# Fitting an Antibody to a Pseudomonas Polyhydroxyalkanoic Acid System Protein

A leucine on a loop, surrounded by side chains from both antibody chains, marked the binding site on this polyhydroxyalkanoic acid system protein from Pseudomonas. Beside it lay helices bearing a tyrosine, a glutamate and a patch of aliphatic residues.

Target sequence: MAQEISITRFHALGLELAMDKARALVTDLSQQYGLKHQWSGNNASVKHGLTGITGQLKVAEDELRVYVDLNFLQRALKGLIEAEINKVLDSALT

Starting antibody Fv: VH: EVQLQESGPSLVKPSQTLSLTCSVTGDSVTSGIWSWIRKFPGNKLEYMGYINPEGGTAYHPSLKSRISITRDTSKNQHYLQLSSVTTEDTATYYCANLQKDYWGEGTLVTVSA VL: DIVLTQSPATLSVTPGDSVSLSCRASQSILFFLHWYQQKSHESPRLLIKYMPILNSGIPSRFSGSGSGTDFTLSINSVETEDFGMYFCQQSANDHITFGGGTKLEIK

The two are predicted to dock like this:
């Protein structure tokens, strides 16, 4: 299955601290955008109810991976969503 | 062509329950998100809530204790119930599908003793 | 709730003028901002969806710009049929809200 957005960010935080930052990030974005979210181990899945946009966040010792699935009608929004994700990751991993 | 038609009483007494029906032709009430919006005197719009394809609902927080949105797929209708109304609930009520830009004509409901 | 503040409340113009209507959000809503037109005794009509996408059938004199918290609806060369109310609406979360509206009227 092809994902519309796939972002990898390397970090030197280690798993424990990266998970703390990832949990805070998912909580903040869920409040801001009304996301439904669920954690399974070091992975989070999210869904924006009004648009159906879904995402996954995978946390590892030295990297974060973000995947976002867009439906056909949302392809025009890809650049805007990708830019916002990069902006949020920049802030979270500092 | 898709048409949405609101129906129900135009006058409701305080403390009663306001019940409105949205009849949809040309599309299915299980196709997408179907909403209720109201316009107050003074041209202020308030989004009241929706029902999604799975039958799940979400409501404006200020209305959550007194609003119910339901549907009947065999009649292709969805419904608004707003309990314990006051004169502050006087408004024009619209049913809509915002994503597809479908709107009913609106129905004025006056809450008056 | 996300508050949308529209300005000005009233905009008086002559047909042929170009105008801009402002909508500011109390927090970032990215591109989840929509614009509606509502004329007297009519239902609202979607002009712009998910900034900056023009809705099908809407004349190209309408355009949207902005992102995040500051958004603008522009009408290039206003026509007589354009007079009426304009509302912004956000769908960033399940608590959809509308702006207070801008009345576009003939000068």
């Amino acid at each position: 299955m092809a994902q519309e957005i796939s972002i990898t960010r390397f970090h030197a935080l280690g798993l424990e601290l990266a998970m703390d930052k990832a949990r805070a990030l998912v909580t903040d974005l869920s409040q801001q955008y009304g996301l439904k979210h669920q954690w399974s181990g070091n992975n989070a899945s999210v869904k924006h109810g009004l648009t159906g946009i879904t995402g996954q966040l995978k946390v590892a010792e030295d990297e974060l991976r973000v995947y976002v699935d867009l439906n056909f009608l949302q392809r025009a929004l890809k650049g805007l969503i990708e830019a916002e994700i990069n902006k949020v990751l920049d802030s979270a991993l500092t | 062509e898709v048409q949405l038609q609101e129906s129900g009483p135009s006058l409701v007494k305080p403390s009663q329950t306001l019940s409105l029906t949205c009849s949809v032709t040309g599309d299915s009430v299980t196709s997408g998100i179907w909403s209720w919006i109201r316009k107050f005197p003074g041209n202020k719009l308030e989004y009241m809530g929706y029902i999604n394809p799975e039958g799940g609902t979400a409501y404006h927080p200020s209305l959550k204790s007194r609003i119910s949105i339901t549907r009947d797929t065999s009649k292709n209708q969805h419904y608004l119930q707003l309990s314990s109304v006051t004169t502050e609930d006087t408004a024009t009520y619209y049913c809509a599908n915002l994503q597809k830009d479908y709107w009913g004509e609106g129905t004025l409901v006056t809450v008056s003793a | 709730d996300i508050v949308l503040t529209q300005s000005p409340a009233t905009l008086s113009v002559t047909p042929g003028d170009s105008v801009s209507l402002s909508c500011r959000a109390s927090q970032s809503i990215l591109f989840f901002l929509h614009w509606y037109q509502q004329k007297s005794h009519e239902s609202p009509r979607l002009l712009i969806k998910y900034m900056p996408i023009l809705n099908s059938g809407i004349p190209s004199r309408f355009s949207g710009s902005g992102s995040g918290t500051d958004f603008t609806l522009s009408i290039n060369s206003v026509e007589t049929e354009d007079f009426g109310m304009y509302f912004c609406q956000q769908s960033a979360n399940d608590h959809i809200t509308f702006g207070g509206g801008t009345k576009l009227e003939i000068k």

Every structure was computed rather than measured, as was every judgment that binding had risen, fallen or held steady. Each candidate was built from, and compared with, the best design so far, called the reference. H: and L: mark heavy- and light-chain residues, and target residues carry no prefix. Numbering runs sequentially along each chain and follows no antibody convention.

## Candidate 1

Once L:Phe31→Leu was in CDR-L1, predicted affinity was lower. The phenylalanine had rested against Leu77, Leu80 and Ile81, a nonpolar helical patch, and the candidate could not be placed on the target with confidence. Leucine is also hydrophobic, so the patch probably needed the larger, flatter surface of the ring.

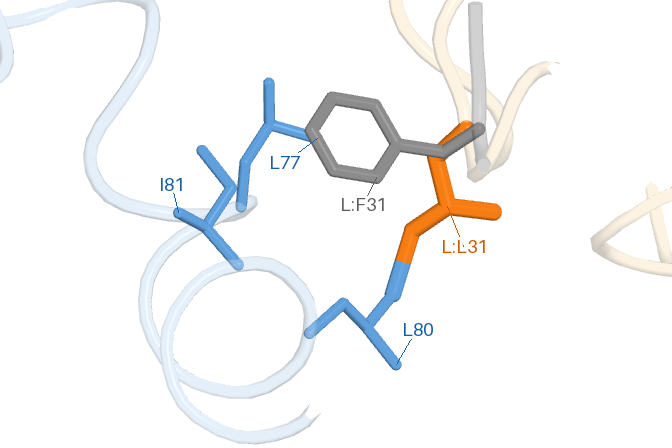
L:Phe31→Leu beside Leu77, Leu80 and Ile81, with the old side chain gray, the new one orange and target residues blue. Each close-up shows one of several predicted models, with close polar atoms joined by dashes; the text counts only contacts that most of the models share.

## Candidate 2

Computed affinity following L:Ser28→Tyr in CDR-L1 turned out higher. Both residues made a backbone hydrogen bond to Gln32, so the contacts at this stage did not explain the gain. The candidate became the reference.

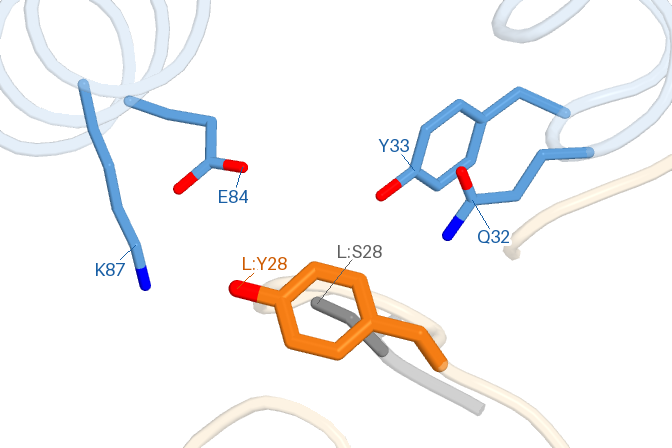
L:Ser28→Tyr with target Gln32, Tyr33, Glu84 and Lys87.

## Candidate 3

The replacement modeled here was L:Leu30→His, and it appeared to impair binding severely. This CDR-L1 leucine had lain against Tyr33 and Glu84, and no reliable pose emerged with histidine. Despite the nearby glutamate, a rigid polar ring apparently suited this space poorly.

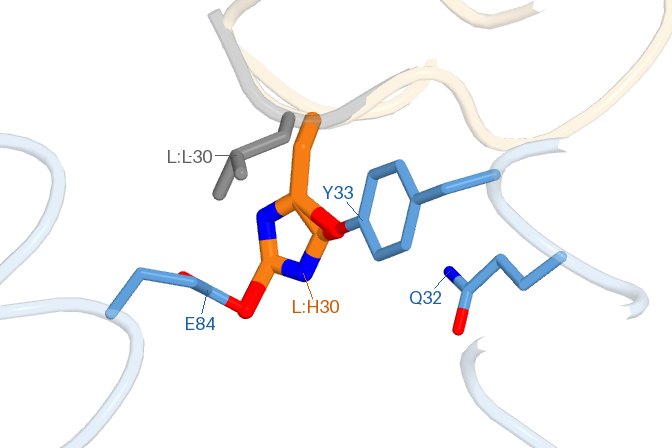
L:Leu30→His with target Gln32, Tyr33 and Glu84.

## Candidate 4

Grafting L:Ile29→Phe/L:Phe32→Ala/L:Asn93→Gln onto the reference greatly loosened its predicted grip. L:Phe32 had packed against Tyr33 and His48, and L:Asn93 against Tyr33, which L:Ile29 only grazed. The new complex was too uncertain to interpret. Removing the ring at position 32 was a plausible cause, but so was crowding by either enlarged side chain.

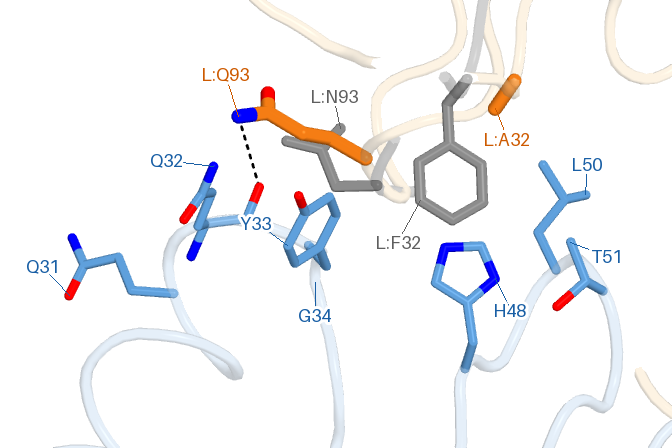
L:Asn93→Gln/L:Phe32→Ala near target Tyr33, His48, Leu50 and Thr51.

## Candidate 5

Against the target, the L:Met51→Phe/L:Asn93→Arg/L:Ile96→Ala candidate was predicted to perform on par with the reference. Position 51 lost a faint contact with Leu80, arginine kept the packing against Tyr33, and the short alanine scarcely reached Leu50, the loop leucine that L:Ile96 had pressed against.

Elsewhere, H:Tyr47 met Leu50, H:Tyr50 met Gly49 and H:Glu54 formed a salt bridge with Lys47, while L:Tyr28 lost its bond to Gln32 and L:Tyr50 left Thr51. Heavy-chain gains may have balanced light-chain losses. The replacements were not kept.

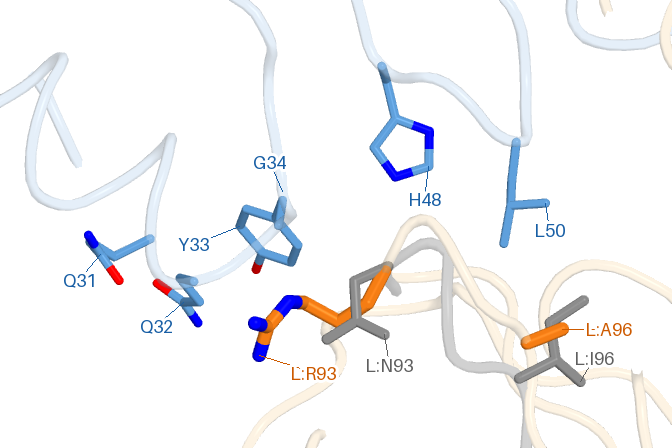
L:Asn93→Arg/L:Ile96→Ala near target Tyr33, His48 and Leu50.

## Candidate 6

For H:Gln99→Asp/L:Ile53→Leu/L:Asp94→Glu, the computed verdict was a gain. In CDR-L2, leucine settled against Ala76 and Leu77, which isoleucine had only brushed. L:Glu94 stayed marginal, skimming Leu50 where aspartate had skimmed both Gly49 and Leu50. In CDR-H3, the glutamine's hydrogen bond to the Leu50 backbone disappeared. Better nonpolar packing may have outweighed that loss, although no replacement was tested alone. All three were carried forward.

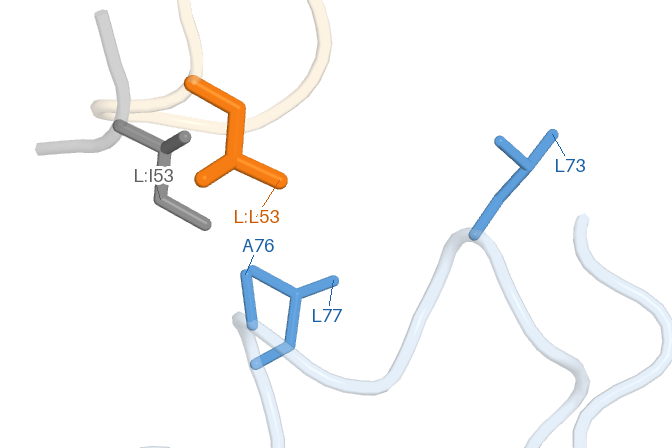
L:Ile53→Leu with target Leu73, Ala76 and Leu77.

## Candidate 7

With H:Asn52→Asp/H:Asp101→Gly in the sequence, expected affinity was essentially unchanged. These positions, in CDR-H2 and CDR-H3, made no consistent contact with the target before or after, which probably explained why the changes in charge mattered little. The reference stood.

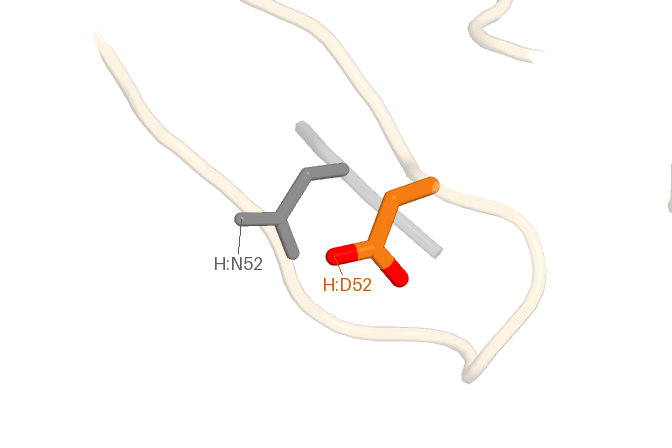
H:Asn52→Asp, with no target residue close enough to show.

## Candidate 8

Modeled affinity following L:Lys49→Leu/L:Glu94→Ile turned out far lower. The framework lysine had held no stable contact, and the CDR-L3 glutamate had only grazed Leu50. The candidate gave no dependable pose, and the old contacts did not account for so large a loss. Exchanging two charged residues for hydrophobic ones may have disturbed the neighboring loops.

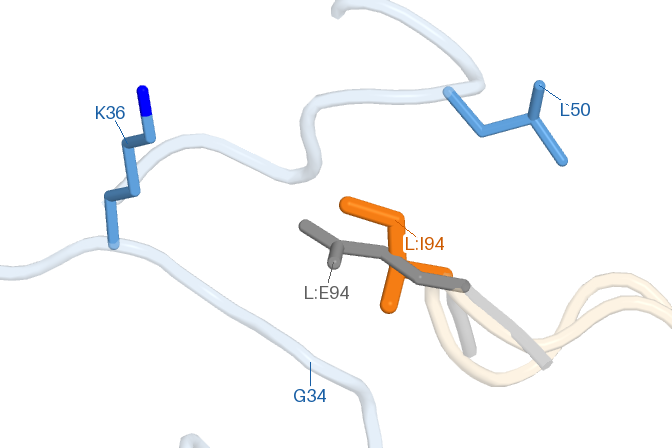
L:Glu94→Ile with target Gly34, Lys36 and Leu50.

## Candidate 9

When H:Glu54→Asp was modeled, it appeared to leave binding about the same. The replacement shortened a CDR-H2 side chain while preserving its charge, and neither version engaged the target steadily. It was not adopted.

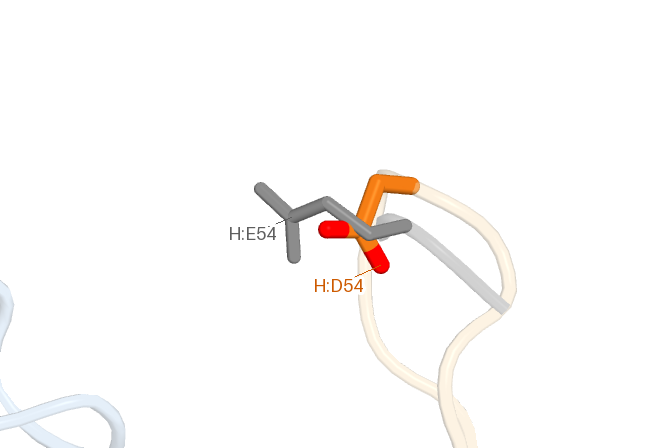
H:Glu54→Asp, with no target residue near enough to appear.

## Candidate 10

Introducing H:Ile33→Ser into the reference loosened its predicted hold. This CDR-H1 isoleucine had packed against Leu50, whereas serine made no lasting contact. A small polar side chain presumably left part of the target leucine uncovered.

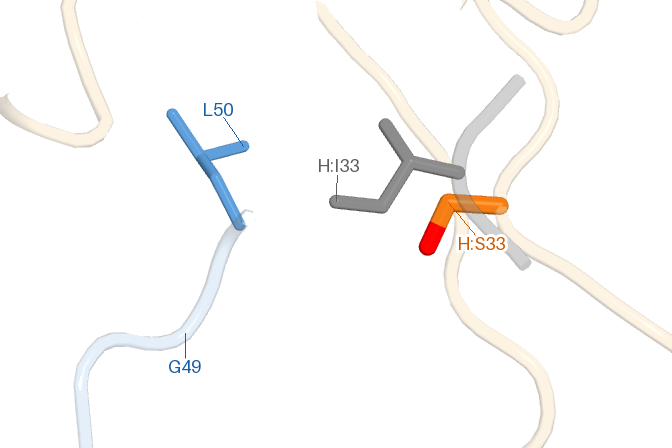
H:Ile33→Ser with target Gly49 and Leu50.

## Candidate 11

The L:Ser91→Met/L:Ile96→Thr candidate performed worse than the reference in the prediction. In CDR-L3, serine had lightly touched His48 and Leu50. Methionine packed against Leu50, and threonine maintained the isoleucine's contact with it, but L:Phe32 lost its packing against His48. That loss, or the more polar surface at position 96, could have been responsible.

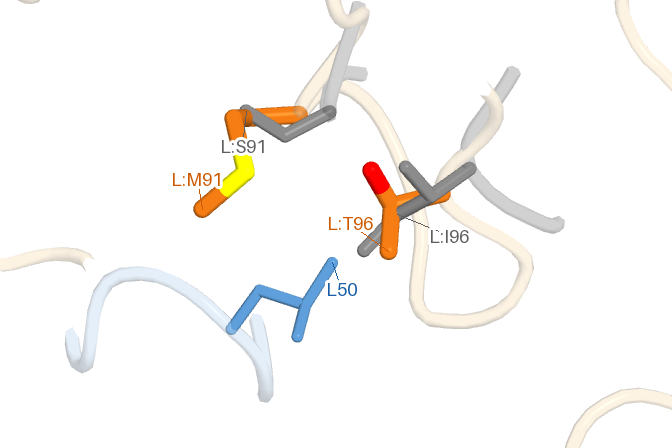
L:Ser91→Met/L:Ile96→Thr with target Leu50.

## Candidate 12

For L:Leu30→Val, the computed verdict was a large loss. Leucine had contacted both Tyr33 and Glu84, and the valine candidate yielded no trustworthy complex. Valine is nonpolar but shorter, and it branches nearer the backbone. Together with the histidine result, this suggested a need for leucine's particular reach and shape.

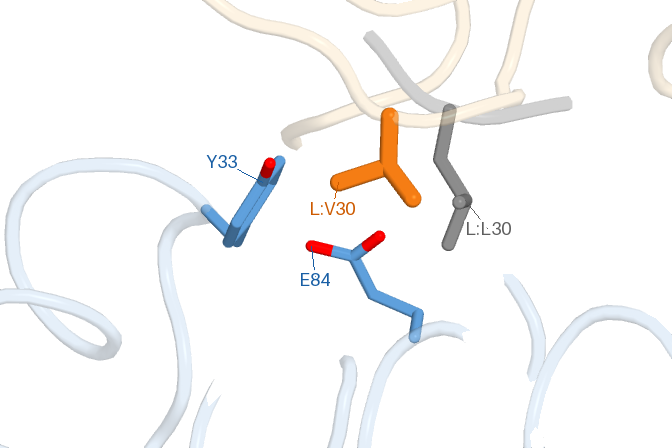
L:Leu30→Val with target Tyr33 and Glu84.

## Candidate 13

Once L:Tyr28→Met/L:Phe31→Val/L:Asn93→Glu was in place, predicted affinity was much lower. In the reference, L:Tyr28 now hydrogen-bonded to Glu84 in addition to its backbone bond with Gln32. L:Phe31 covered Leu77, Leu80 and Ile81, and L:Asn93 lay against Tyr33.

The candidate's pose was uncertain. Methionine lacks the tyrosine hydroxyl, and valine is smaller still than the leucine already tried at position 31. Both could have contributed, as could the new charge at 93.

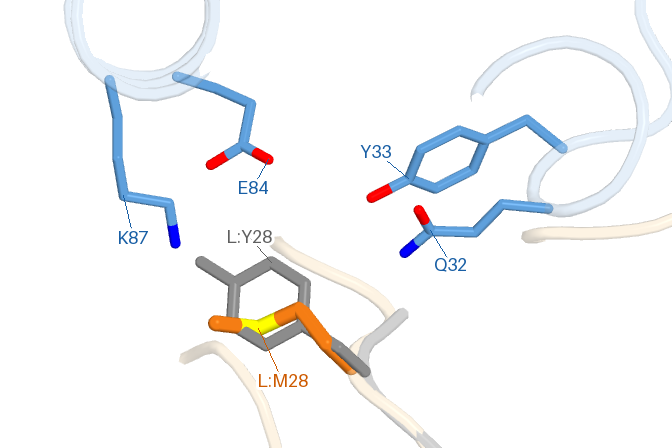
L:Tyr28→Met, superimposed on the earlier design's pose, with target Gln32, Tyr33, Glu84 and Lys87.

## Candidate 14

Computed affinity following H:Gly56→Asp/L:Pro52→Leu turned out far higher. Neither original residue had engaged the target consistently. The CDR-H2 aspartate formed a salt bridge with Lys36 on a target strand, and the CDR-L2 leucine just reached Leu80. Charge pairing offered one explanation, but removing proline might also have let its loop adjust. Both replacements entered the reference.

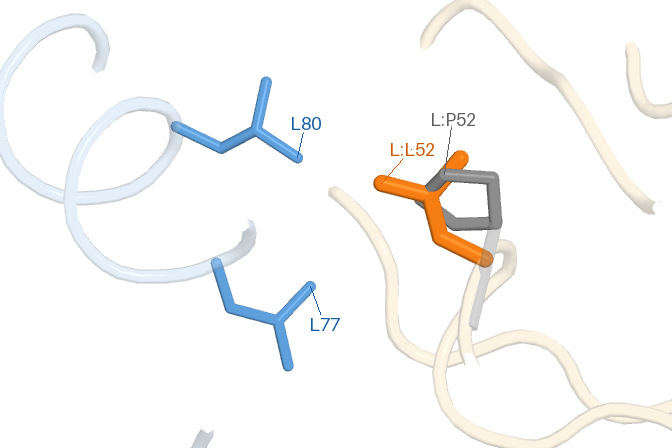
L:Pro52→Leu with target Leu77 and Leu80.

## Candidate 15

The set modeled here was L:Leu53→Ile/L:Ser91→Asp/L:Asn93→Asp, and it appeared to weaken binding sharply. Isoleucine packed against Ala76 as well as the leucine's partner, Leu77. L:Asp91 pressed against Leu50, which serine had only brushed. L:Asp93 traded firm contact with Tyr33 for glancing contacts with Gln32, Tyr33, Gly34, His48 and Leu50, while L:Phe32 gained the target's Ile53.

Burying a carboxylate against a leucine strips it of water without supplying a partner. That cost, or the looser fit at Tyr33, may have outweighed the added packing.

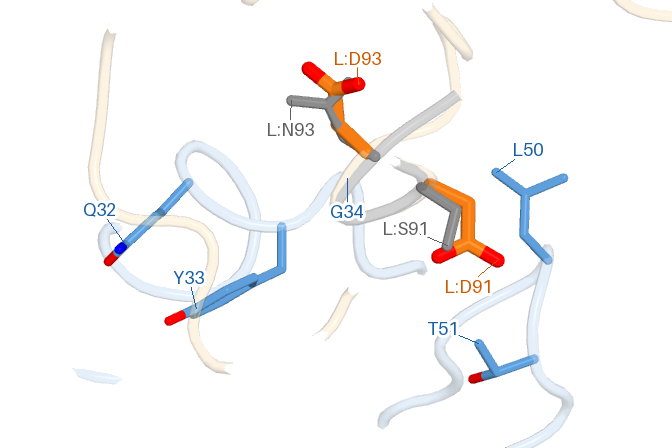
L:Asn93→Asp/L:Ser91→Asp near target Gln32, Tyr33, Leu50 and Thr51.

## Candidate 16

Grafting L:Ser91→Phe onto the reference improved its predicted grip. Where serine had merely skirted His48 and Leu50, phenylalanine made a backbone hydrogen bond to His48 and packed against Thr51. L:Tyr50 also gained a hydrogen bond to Gln74, and L:Leu53 reached Leu73.

Methionine and aspartate at position 91 had both leaned on Leu50 instead, so the direction of the added bulk may have mattered, although neither was tested alone. Phenylalanine was retained.

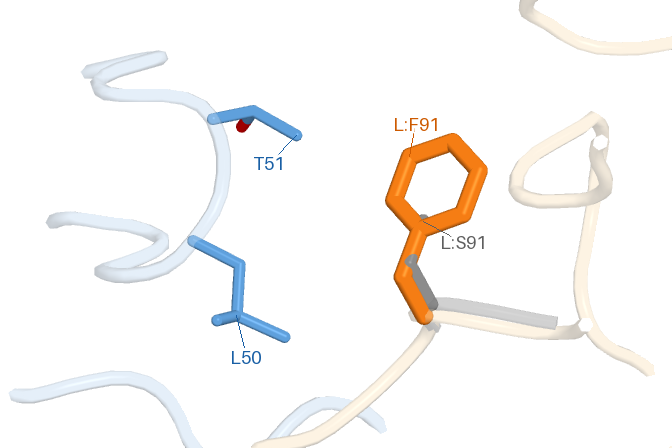
L:Ser91→Phe with target Leu50 and Thr51.

## The resulting design

Candidate 16 was the best overall, with a confidently modeled interface and far better predicted binding than the start. It carried H:Gly56→Asp/H:Gln99→Asp and L:Ser28→Tyr/L:Pro52→Leu/L:Ile53→Leu/L:Ser91→Phe/L:Asp94→Glu.

Final sequence: VH: EVQLQESGPSLVKPSQTLSLTCSVTGDSVTSGIWSWIRKFPGNKLEYMGYINPEGDTAYHPSLKSRISITRDTSKNQHYLQLSSVTTEDTATYYCANLDKDYWGEGTLVTVSA VL: DIVLTQSPATLSVTPGDSVSLSCRASQYILFFLHWYQQKSHESPRLLIKYMLLLNSGIPSRFSGSGSGTDFTLSINSVETEDFGMYFCQQFANEHITFGGGTKLEIK

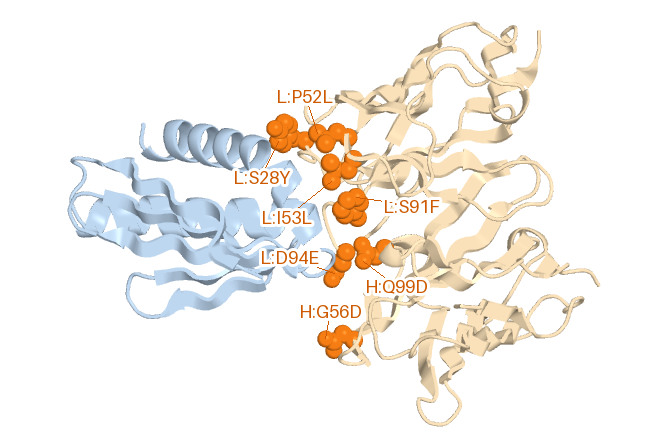
The final complex, with the target pale blue, the binder pale orange and side chains that differ from the start as orange spheres.

## What the target wants from a binder

The predictions favored a largely nonpolar interface carried by the light chain. Against the helices, they preferred an aromatic ring at L:31 over Leu77, Leu80 and Ile81, and leucine at L:30 against Tyr33 and Glu84. They also favored tyrosine at L:28, which in the final model hydrogen-bonded to Glu84 and Lys87. L:Tyr50 and L:Leu53 covered Leu73 and Leu77, with L:Lys49 also meeting Leu73.

Near the target loop, L:Phe32 and L:Phe91 engaged His48 and Thr51, while L:Ala92 and L:Asn93 lay against Tyr33. H:Ile33, H:Tyr50 and L:Ile96 gave Leu50 hydrophobic cover. An acid at H:56 paired with leucine at L:52 was strongly favored, although the Lys36 salt bridge was not among the final model's main contacts.

The predictions argued against shrinking L:Phe31 or H:Ile33 and against changing the shape of L:Leu30. Less certainly, because the evidence came from combined replacements, they discouraged removing the L:Phe32 ring, placing acids at L:91 or L:93, and making both L:49 and L:94 hydrophobic.